Q: The target is dihydroorotate dehydrogenase from Hyphomicrobiales: MPTRQGEKPKMELIYKIAPAALWRQAQDRGRFDGSAVDLKDGFIHFSTAAQVEETARLHFAGLPDLVLIAVNATKLGADLRFEASRGGALFPHLYAPLPLDSVASVKRIPRGADGGHDFSGLIDAPAS

The starting binder is this nanobody: QVQLQESGGGLVQAGGSLRLSCAASGSSFTFNIMGWYRQAPGKLRELVAAIASAGLTYYADSVKGRFTISRDNAKNTVYLQMNSLKAEDTAVYYCNAKRYSGGRVYDYWGQGTQVTVSS

The predicted pose of the binder on its target:
């Protein structure tokens, strides 16, 4: 059976918003254990591409020096679960520390003139 | 079977200090997260401080700068140093430990220790 040439690996991205200082600490430690709310809840909260801007508005408004951590969900296995949260929508929850080799990119989230977080060019949309 | 044993609670004057300890027995593993919750009469239990096995910490705003959480992974023990105590800190303090296993989190709780801060 012929194999298609040039096929790229499937990558499904999920996103974590975190203070840049927290991420630097995780890099120094070799693992990311989450943020304050993740320690409280006992799993790391992520957002899908469709959810992340609302997450920023609801939970990070006015906070400077944030990074957007894009994670390849296919590398997380059974520890990643999609569970109902705000508004009944399913959100990715990771029941383990985040392996740093699952991270696809880390980008600073700039703030616009209105103080809001600007996600222009930061979120990869799936091809239709 | 996992058991958590708190110690170090008691009566202290406002401005004073206490050090809480919580030792876990009956496990052969390091807990992913250990922490302290508190519950005052008529209030919901609230998280005071938490610490991950690699050392990341969390503090409630009401205790930042006054309380310090630490842990000794070899002893499966978590500590809470409580300085500059206020009457509002009066509560039962509960030790909590969390383990990730099979895509789930398992919670373990101590029986609680009373902290009473007098004016």
């Amino acid at each position: 059976m012929p194999t298609r040439q040039g096929e790229k690996p499937k990558m499904e991205l999920i996103y974590k918003i975190a203070p840049a200082a927290l991420w630097r600490q995780a890099q120094d430690r070799g693992r990311f254990d989450g943020s304050a709310v993740d320690l409280k809840d006992g799993f790391i909260h992520f957002s899908t591409a469709a959810q992340v801007e609302e997450t920023a508005r609801l939970h990070f408004a006015g906070l400077p020096d944030l990074v957007l951590i894009a994670v390849n969900a296919t590398k997380l296995g059974a520890d990643l679960r999609f569970e109902a949260s705000r508004g009944g929508a399913l959100f990715p929850h990771l029941y383990a520390p985040l392996p740093l080799d699952s991270v696809a990119s880390v980008k600073r989230i700039p703030r616009g003139a209105d103080g809001g977080h600007d996600f222009s060019g930061l979120i990869d949309a799936p091809a239709s | 079977q996992v058991q958590l044993q708190e110690s170090g609670g008691g009566l202290v004057q406002a401005g004073g200090s206490l050090r809480l300890s919580c030792a876990a027995s009956g496990s052969s593993f390091t807990f992913n997260i250990m922490g302290w919750y508190r519950q005052a009469p008529g209030k919901l239990r609230e998280l005071v401080a938490a610490i991950a096995s690699a050392g990341l910490t969390y503090y409630a705003d009401s205790v930042k700068g006054r309380f310090t959480i630490s842990r000794d992974n070899a002893k499966n023990t978590v500590y809470l140093q409580m300085n500059s105590l206020k009457a509002e800190d009066t509560a039962v303090y509960y030790c909590n430990a969390k383990r990730y296993s099979g895509g789930r989190v398992y919670d373990y709780w101590g029986q609680g220790t009373q902290v009473t801060v007098s004016s």

How does it sit on the target?

A: In sequential numbering, CDR2 residues A50, A52, L56 and Y58 cover target D33, A36 and L39, while framework L47 meets target K40. In CDR3, K98, Y100 and V105 lie against the patch formed by target G42 and Y95 to P97, and the G103 backbone hydrogen-bonds to target R81. All structures and outcomes here are computed predictions about the interface, not measurements.

Q: What does A to D at binder position 52 do?

A: A52 rests against target D33. The mutant ranks far lower, with no reliable binding pose. Two neighboring carboxylates probably repel each other.

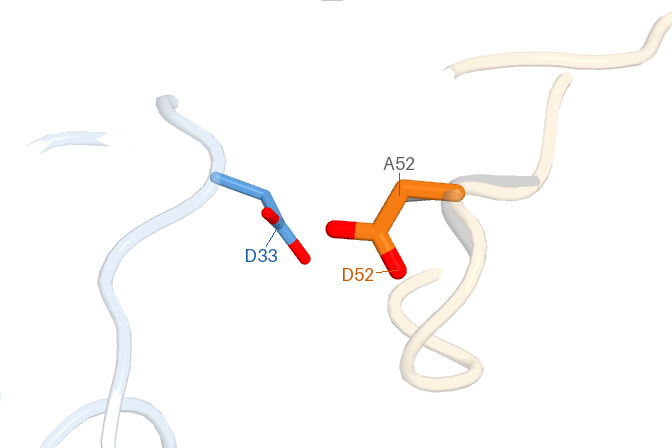
A to D at position 52, laid onto the earlier pose near target D33, with the old side chain gray, the new one orange and target residues blue. Here and below, any dashes link polar atoms that lie close in one sampled model; the discussion ignores those that don't recur across predictions.

Q: And S to Y at position 53 with A to E at 54?

A: Both CDR2 residues graze target R31, and A54 also brushes target R29 and D33. Predicted affinity is lower. E54 gains packing on target R29 and R31 and backbone hydrogen bonds, but binder L56 loses target D33 and binder K98 loses target G42, which may outweigh the gains.

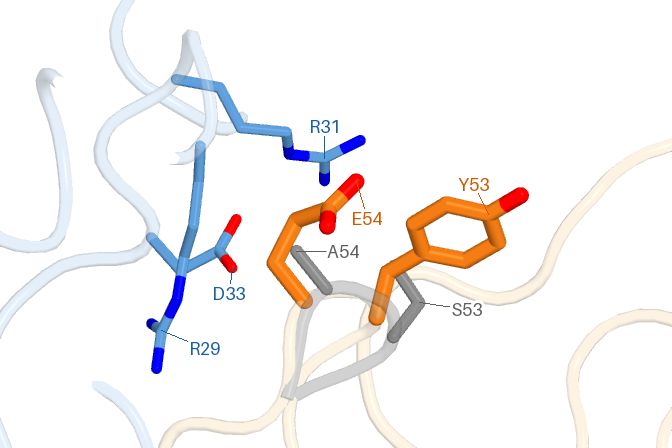
S to Y at 53 and A to E at 54, near target R29, R31 and D33.

Q: What about I to L at position 33 with A to G at 54?

A: I33, in CDR1, lightly touches target L39 and G42, while A54 skims target R29, R31 and D33. This pair ranks much lower and cannot be placed confidently. Glycine may loosen CDR2, though either replacement could be responsible.

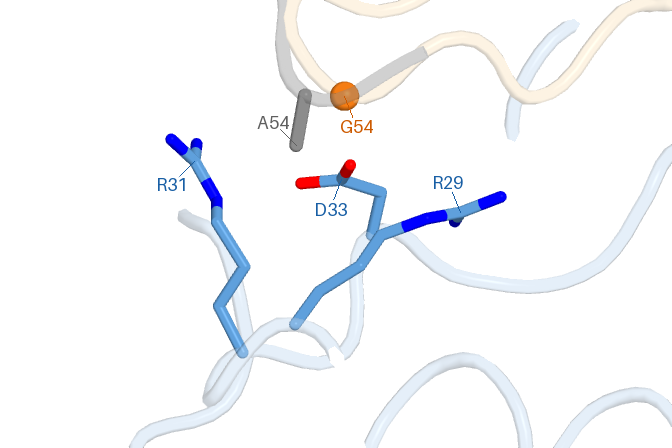
A to G at 54, near target R29, R31 and D33.

Q: How does Y to W at position 100 fare?

A: Y100 contacts target G42, Y95, A96 and P97. The mutant ranks higher and becomes the best design so far. Tryptophan keeps those partners, reaches target F43 and hydrogen-bonds to the target G42 backbone. Its broader ring and NH donor likely suit this patch, although binder L56 loses target D33.

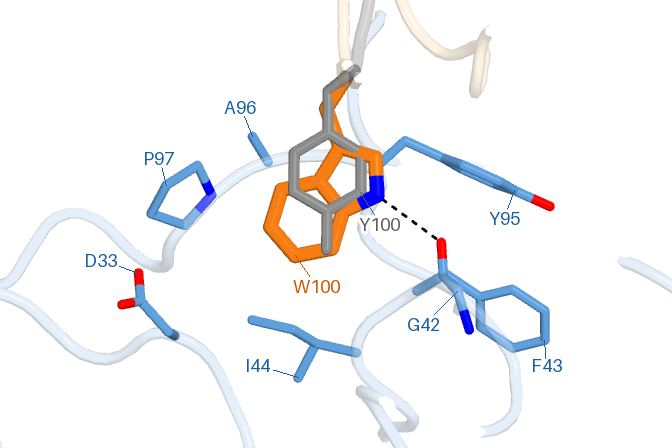
Y to W at 100, near target G42, F43 and Y95 to P97.

Q: What follows from Y to K at position 58 with R to F at 104?

A: Y58 lies against target A36, L39 and K40, and R104 just reaches target Y95. Predicted affinity is far lower, and the pose is uncertain. A lysine beside target K40 could be repelled, but its effect isn't isolated.

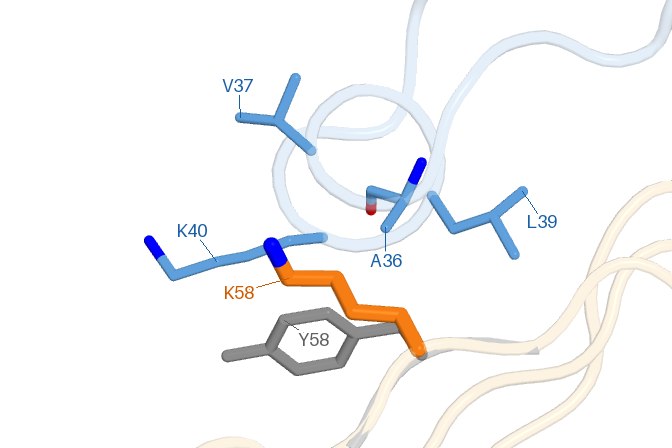
Y to K at 58, laid onto the earlier pose near target A36, L39 and K40.

Q: And W to F at position 100?

A: W100 spans target G42, F43 and Y95 to P97. Phenylalanine ranks far lower. It retains only target Y95 and A96, suggesting that the larger ring, its hydrogen bond or both matter.

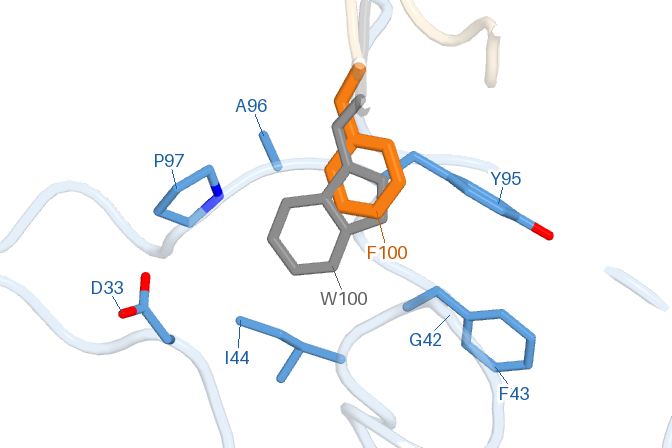
W to F at 100, near target G42, F43 and Y95 to P97.

Q: What about I to F at position 33 with G to Y at 103?

A: I33 now leans on target L39, and G103 makes backbone hydrogen bonds to target D79 and R81. The mutant ranks much lower, without a dependable pose. Either new ring might crowd the interface.

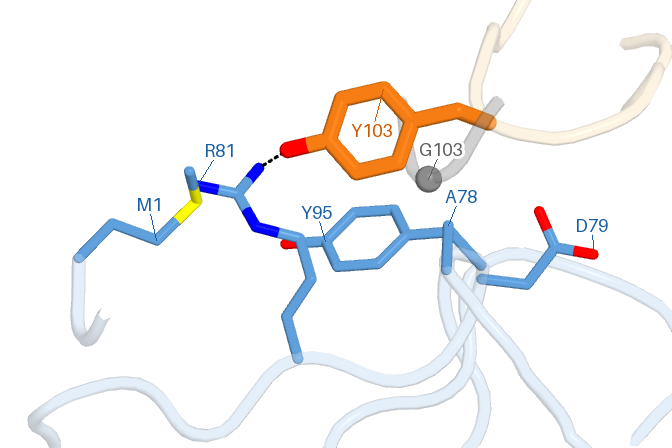
G to Y at 103, near target A78, D79, R81 and Y95.

Q: How about N to M at position 32 with Y to G at 58?

A: N32, in CDR1, grazes target P97, while Y58 covers target A36, L39 and K40. Predicted affinity is much lower, and no convincing pose emerges. Losing the tyrosine's packing is a plausible cause, though methionine may contribute.

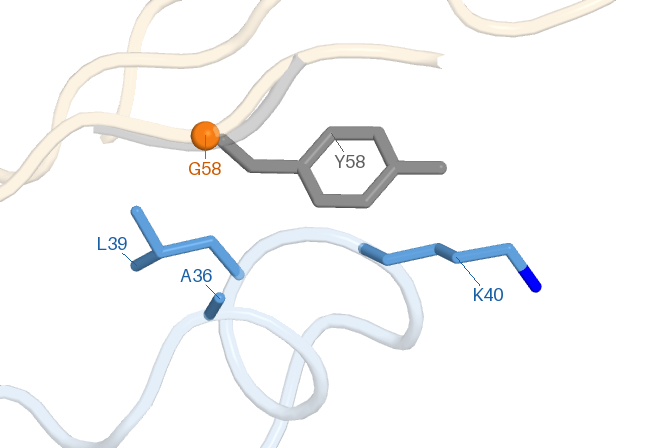
Y to G at 58, laid onto the earlier pose near target A36, L39 and K40.

Q: What does S to L at position 101 do?

A: S101, in CDR3, only brushes target Y95. The ranking is essentially unchanged, so serine stays. Leucine finds no consistent partner, so its extra hydrophobic surface probably goes unused.

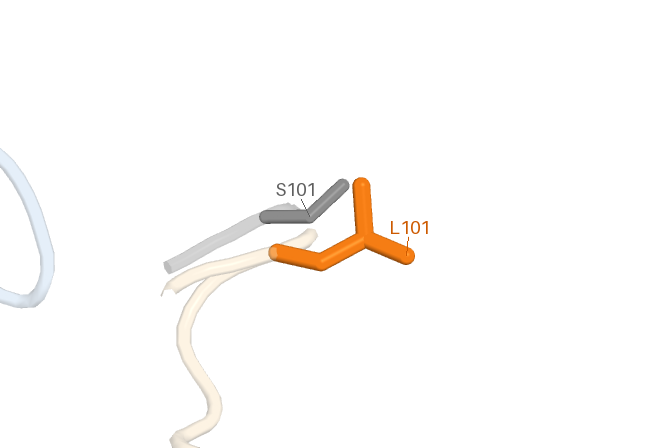
S to L at 101, with no target residue close enough to show.

Q: And A to F at position 54 with L to V at 56?

A: A54 now makes a backbone hydrogen bond to target D33, and L56 touches target S35 and L39. Predicted affinity is higher, and both replacements join W100 in the best design so far. F54 keeps that bond, adds one to target R29 and lies against target R29 and R31, while V56 meets target L22 and L39. Aromatic rings pack well against arginines, which may help, but neither replacement can be credited alone.

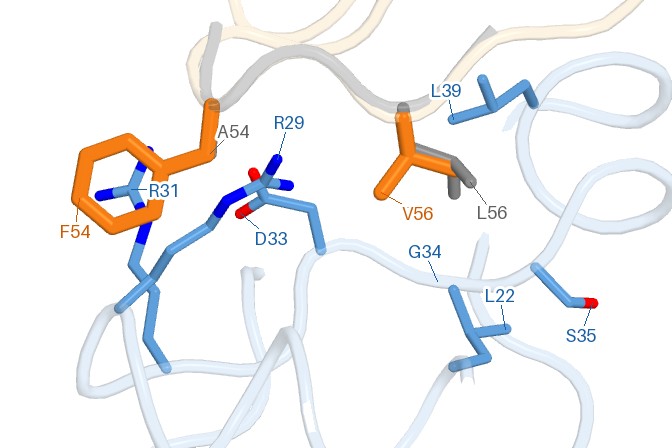
A to F at 54 and L to V at 56, near target L22, R29, R31, D33 and L39.

Q: How does G to A at position 103 fare?

A: The G103 backbone bonds to target R81. Alanine ranks far lower. That bond survives, but binder F54 loses its bond to target R29. Perhaps even a methyl group strains a loop shape that glycine allows, shifting the binder.

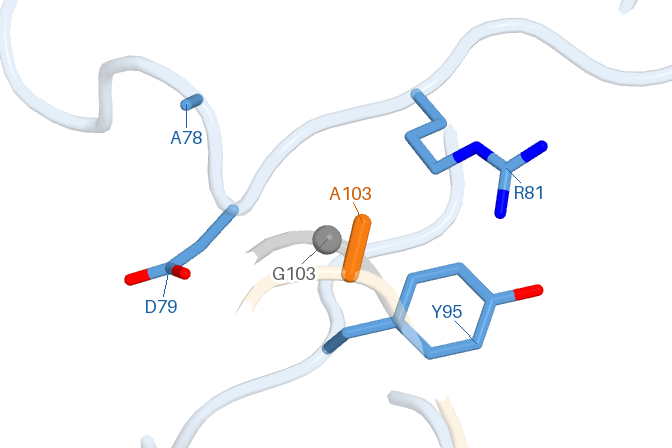
G to A at 103, near target A78, D79, R81 and Y95.

Q: What about A to Q at position 52?

A: A52 sits against target D33 and L39. Predicted affinity is far lower, with no trustworthy pose. Since neutral glutamine fares as poorly as aspartate, limited room is a likelier shared explanation than charge.

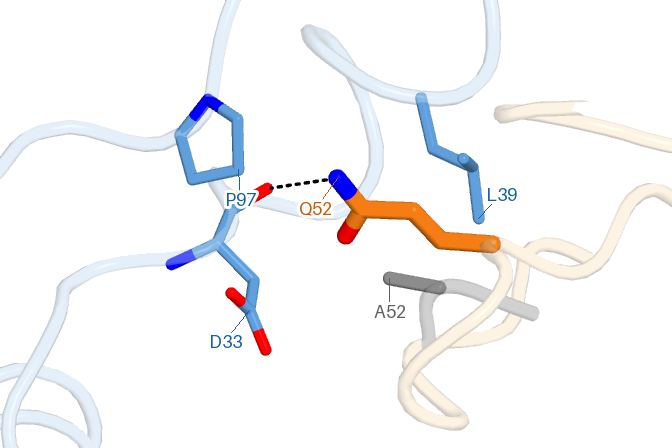
A to Q at 52, near target D33, L39 and P97.

Q: And Y to V at position 58?

A: Y58 now contacts target A36 and K40. This mutant ranks lower. Valine keeps both partners, so the contacts alone don't explain it; the smaller side chain may cover them less fully.

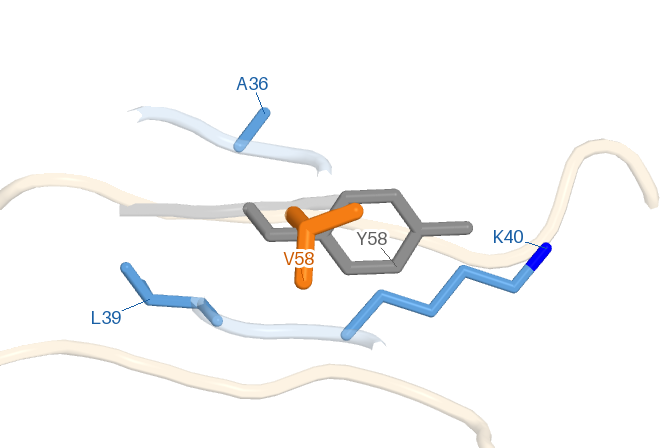
Y to V at 58, near target A36, L39 and K40.

Q: What happens with G to S at position 103?

A: Glycine has its backbone bond to target R81. With serine, predicted affinity is much lower. The S103 backbone bonds to both target D79 and R81, yet binder F54 again loses its bond to target R29. An extra local bond apparently cannot offset the cost of a side chain here.

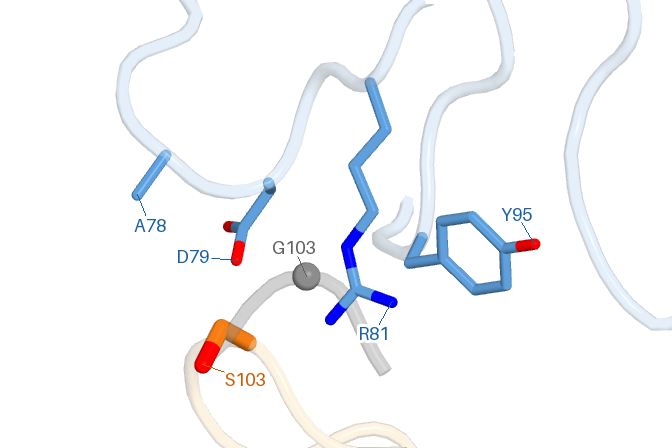
G to S at 103, near target A78, D79, R81 and Y95.

Q: And G to R at position 103?

A: The starting contact is the same bond to target R81. Arginine ranks far lower. It trades that bond for packing on target A78, and although binder V56 gains target S35, binder W100 loses both its bond and its packing with target G42. The long side chain probably displaces CDR3.

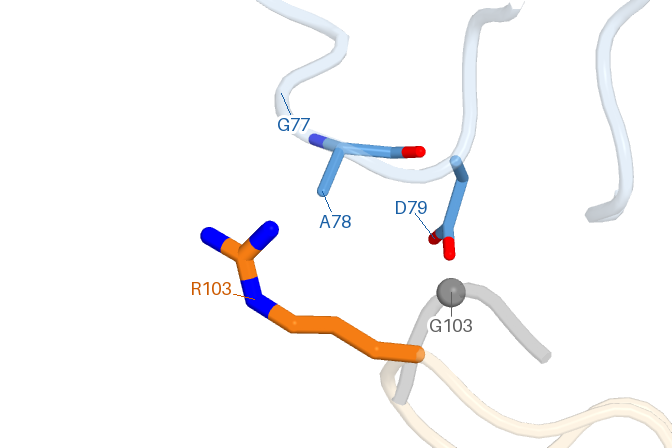
G to R at 103, with the old binder laid onto the new pose near target G77, A78 and D79.

Q: What does V to A at position 105 do?

A: V105 rests on target Y95. The mutant ranks higher, and alanine is kept. It still touches target Y95, while binder W100 gains target I44 and binder V56 gains target S35, although binder G103 loses its bond to target R81. Less bulk may let the tryptophan settle deeper.

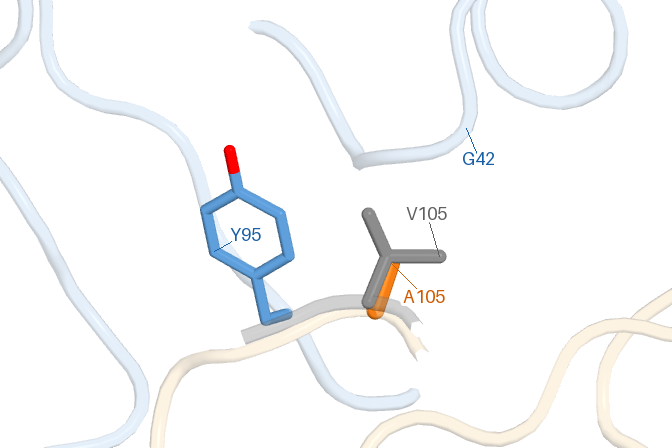
V to A at 105, near target G42 and Y95.

Q: Which design is best overall?

A: The one carrying F54, V56, W100 and A105, which ranks far higher than the start and has a confidently predicted interface: QVQLQESGGGLVQAGGSLRLSCAASGSSFTFNIMGWYRQAPGKLRELVAAIASFGVTYYADSVKGRFTISRDNAKNTVYLQMNSLKAEDTAVYYCNAKRWSGGRAYDYWGQGTQVTVSS

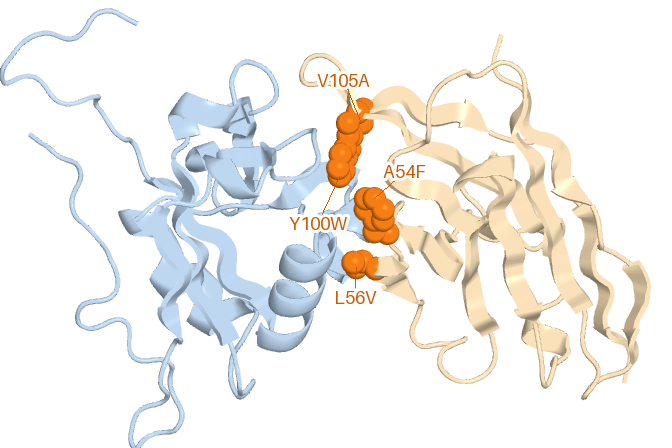
The whole final complex, with the target pale blue, the binder pale orange and side chains that differ from the start as orange spheres.

Q: What does this target want from a binder?

A: In CDR3, the predictions favor tryptophan at 100, hydrogen-bonded to the target G42 backbone and packed against target F43, I44 and Y95 to P97. They also favor a small alanine at 105 beside target Y95, and glycine at 103 near target D79.

In CDR2, they favor alanine at 52 against target D33 and L39, and tyrosine at 58 over target A36 and K40. Phenylalanine at 54, on target R29 and R31, and valine at 56, on target L22 and L39, are supported as a pair.

They argue against adding a side chain at 103, putting larger polar residues at 52, or shrinking the side chains at 58 and 100. Isoleucine at 33 is also worth keeping, though that evidence comes only from paired replacements.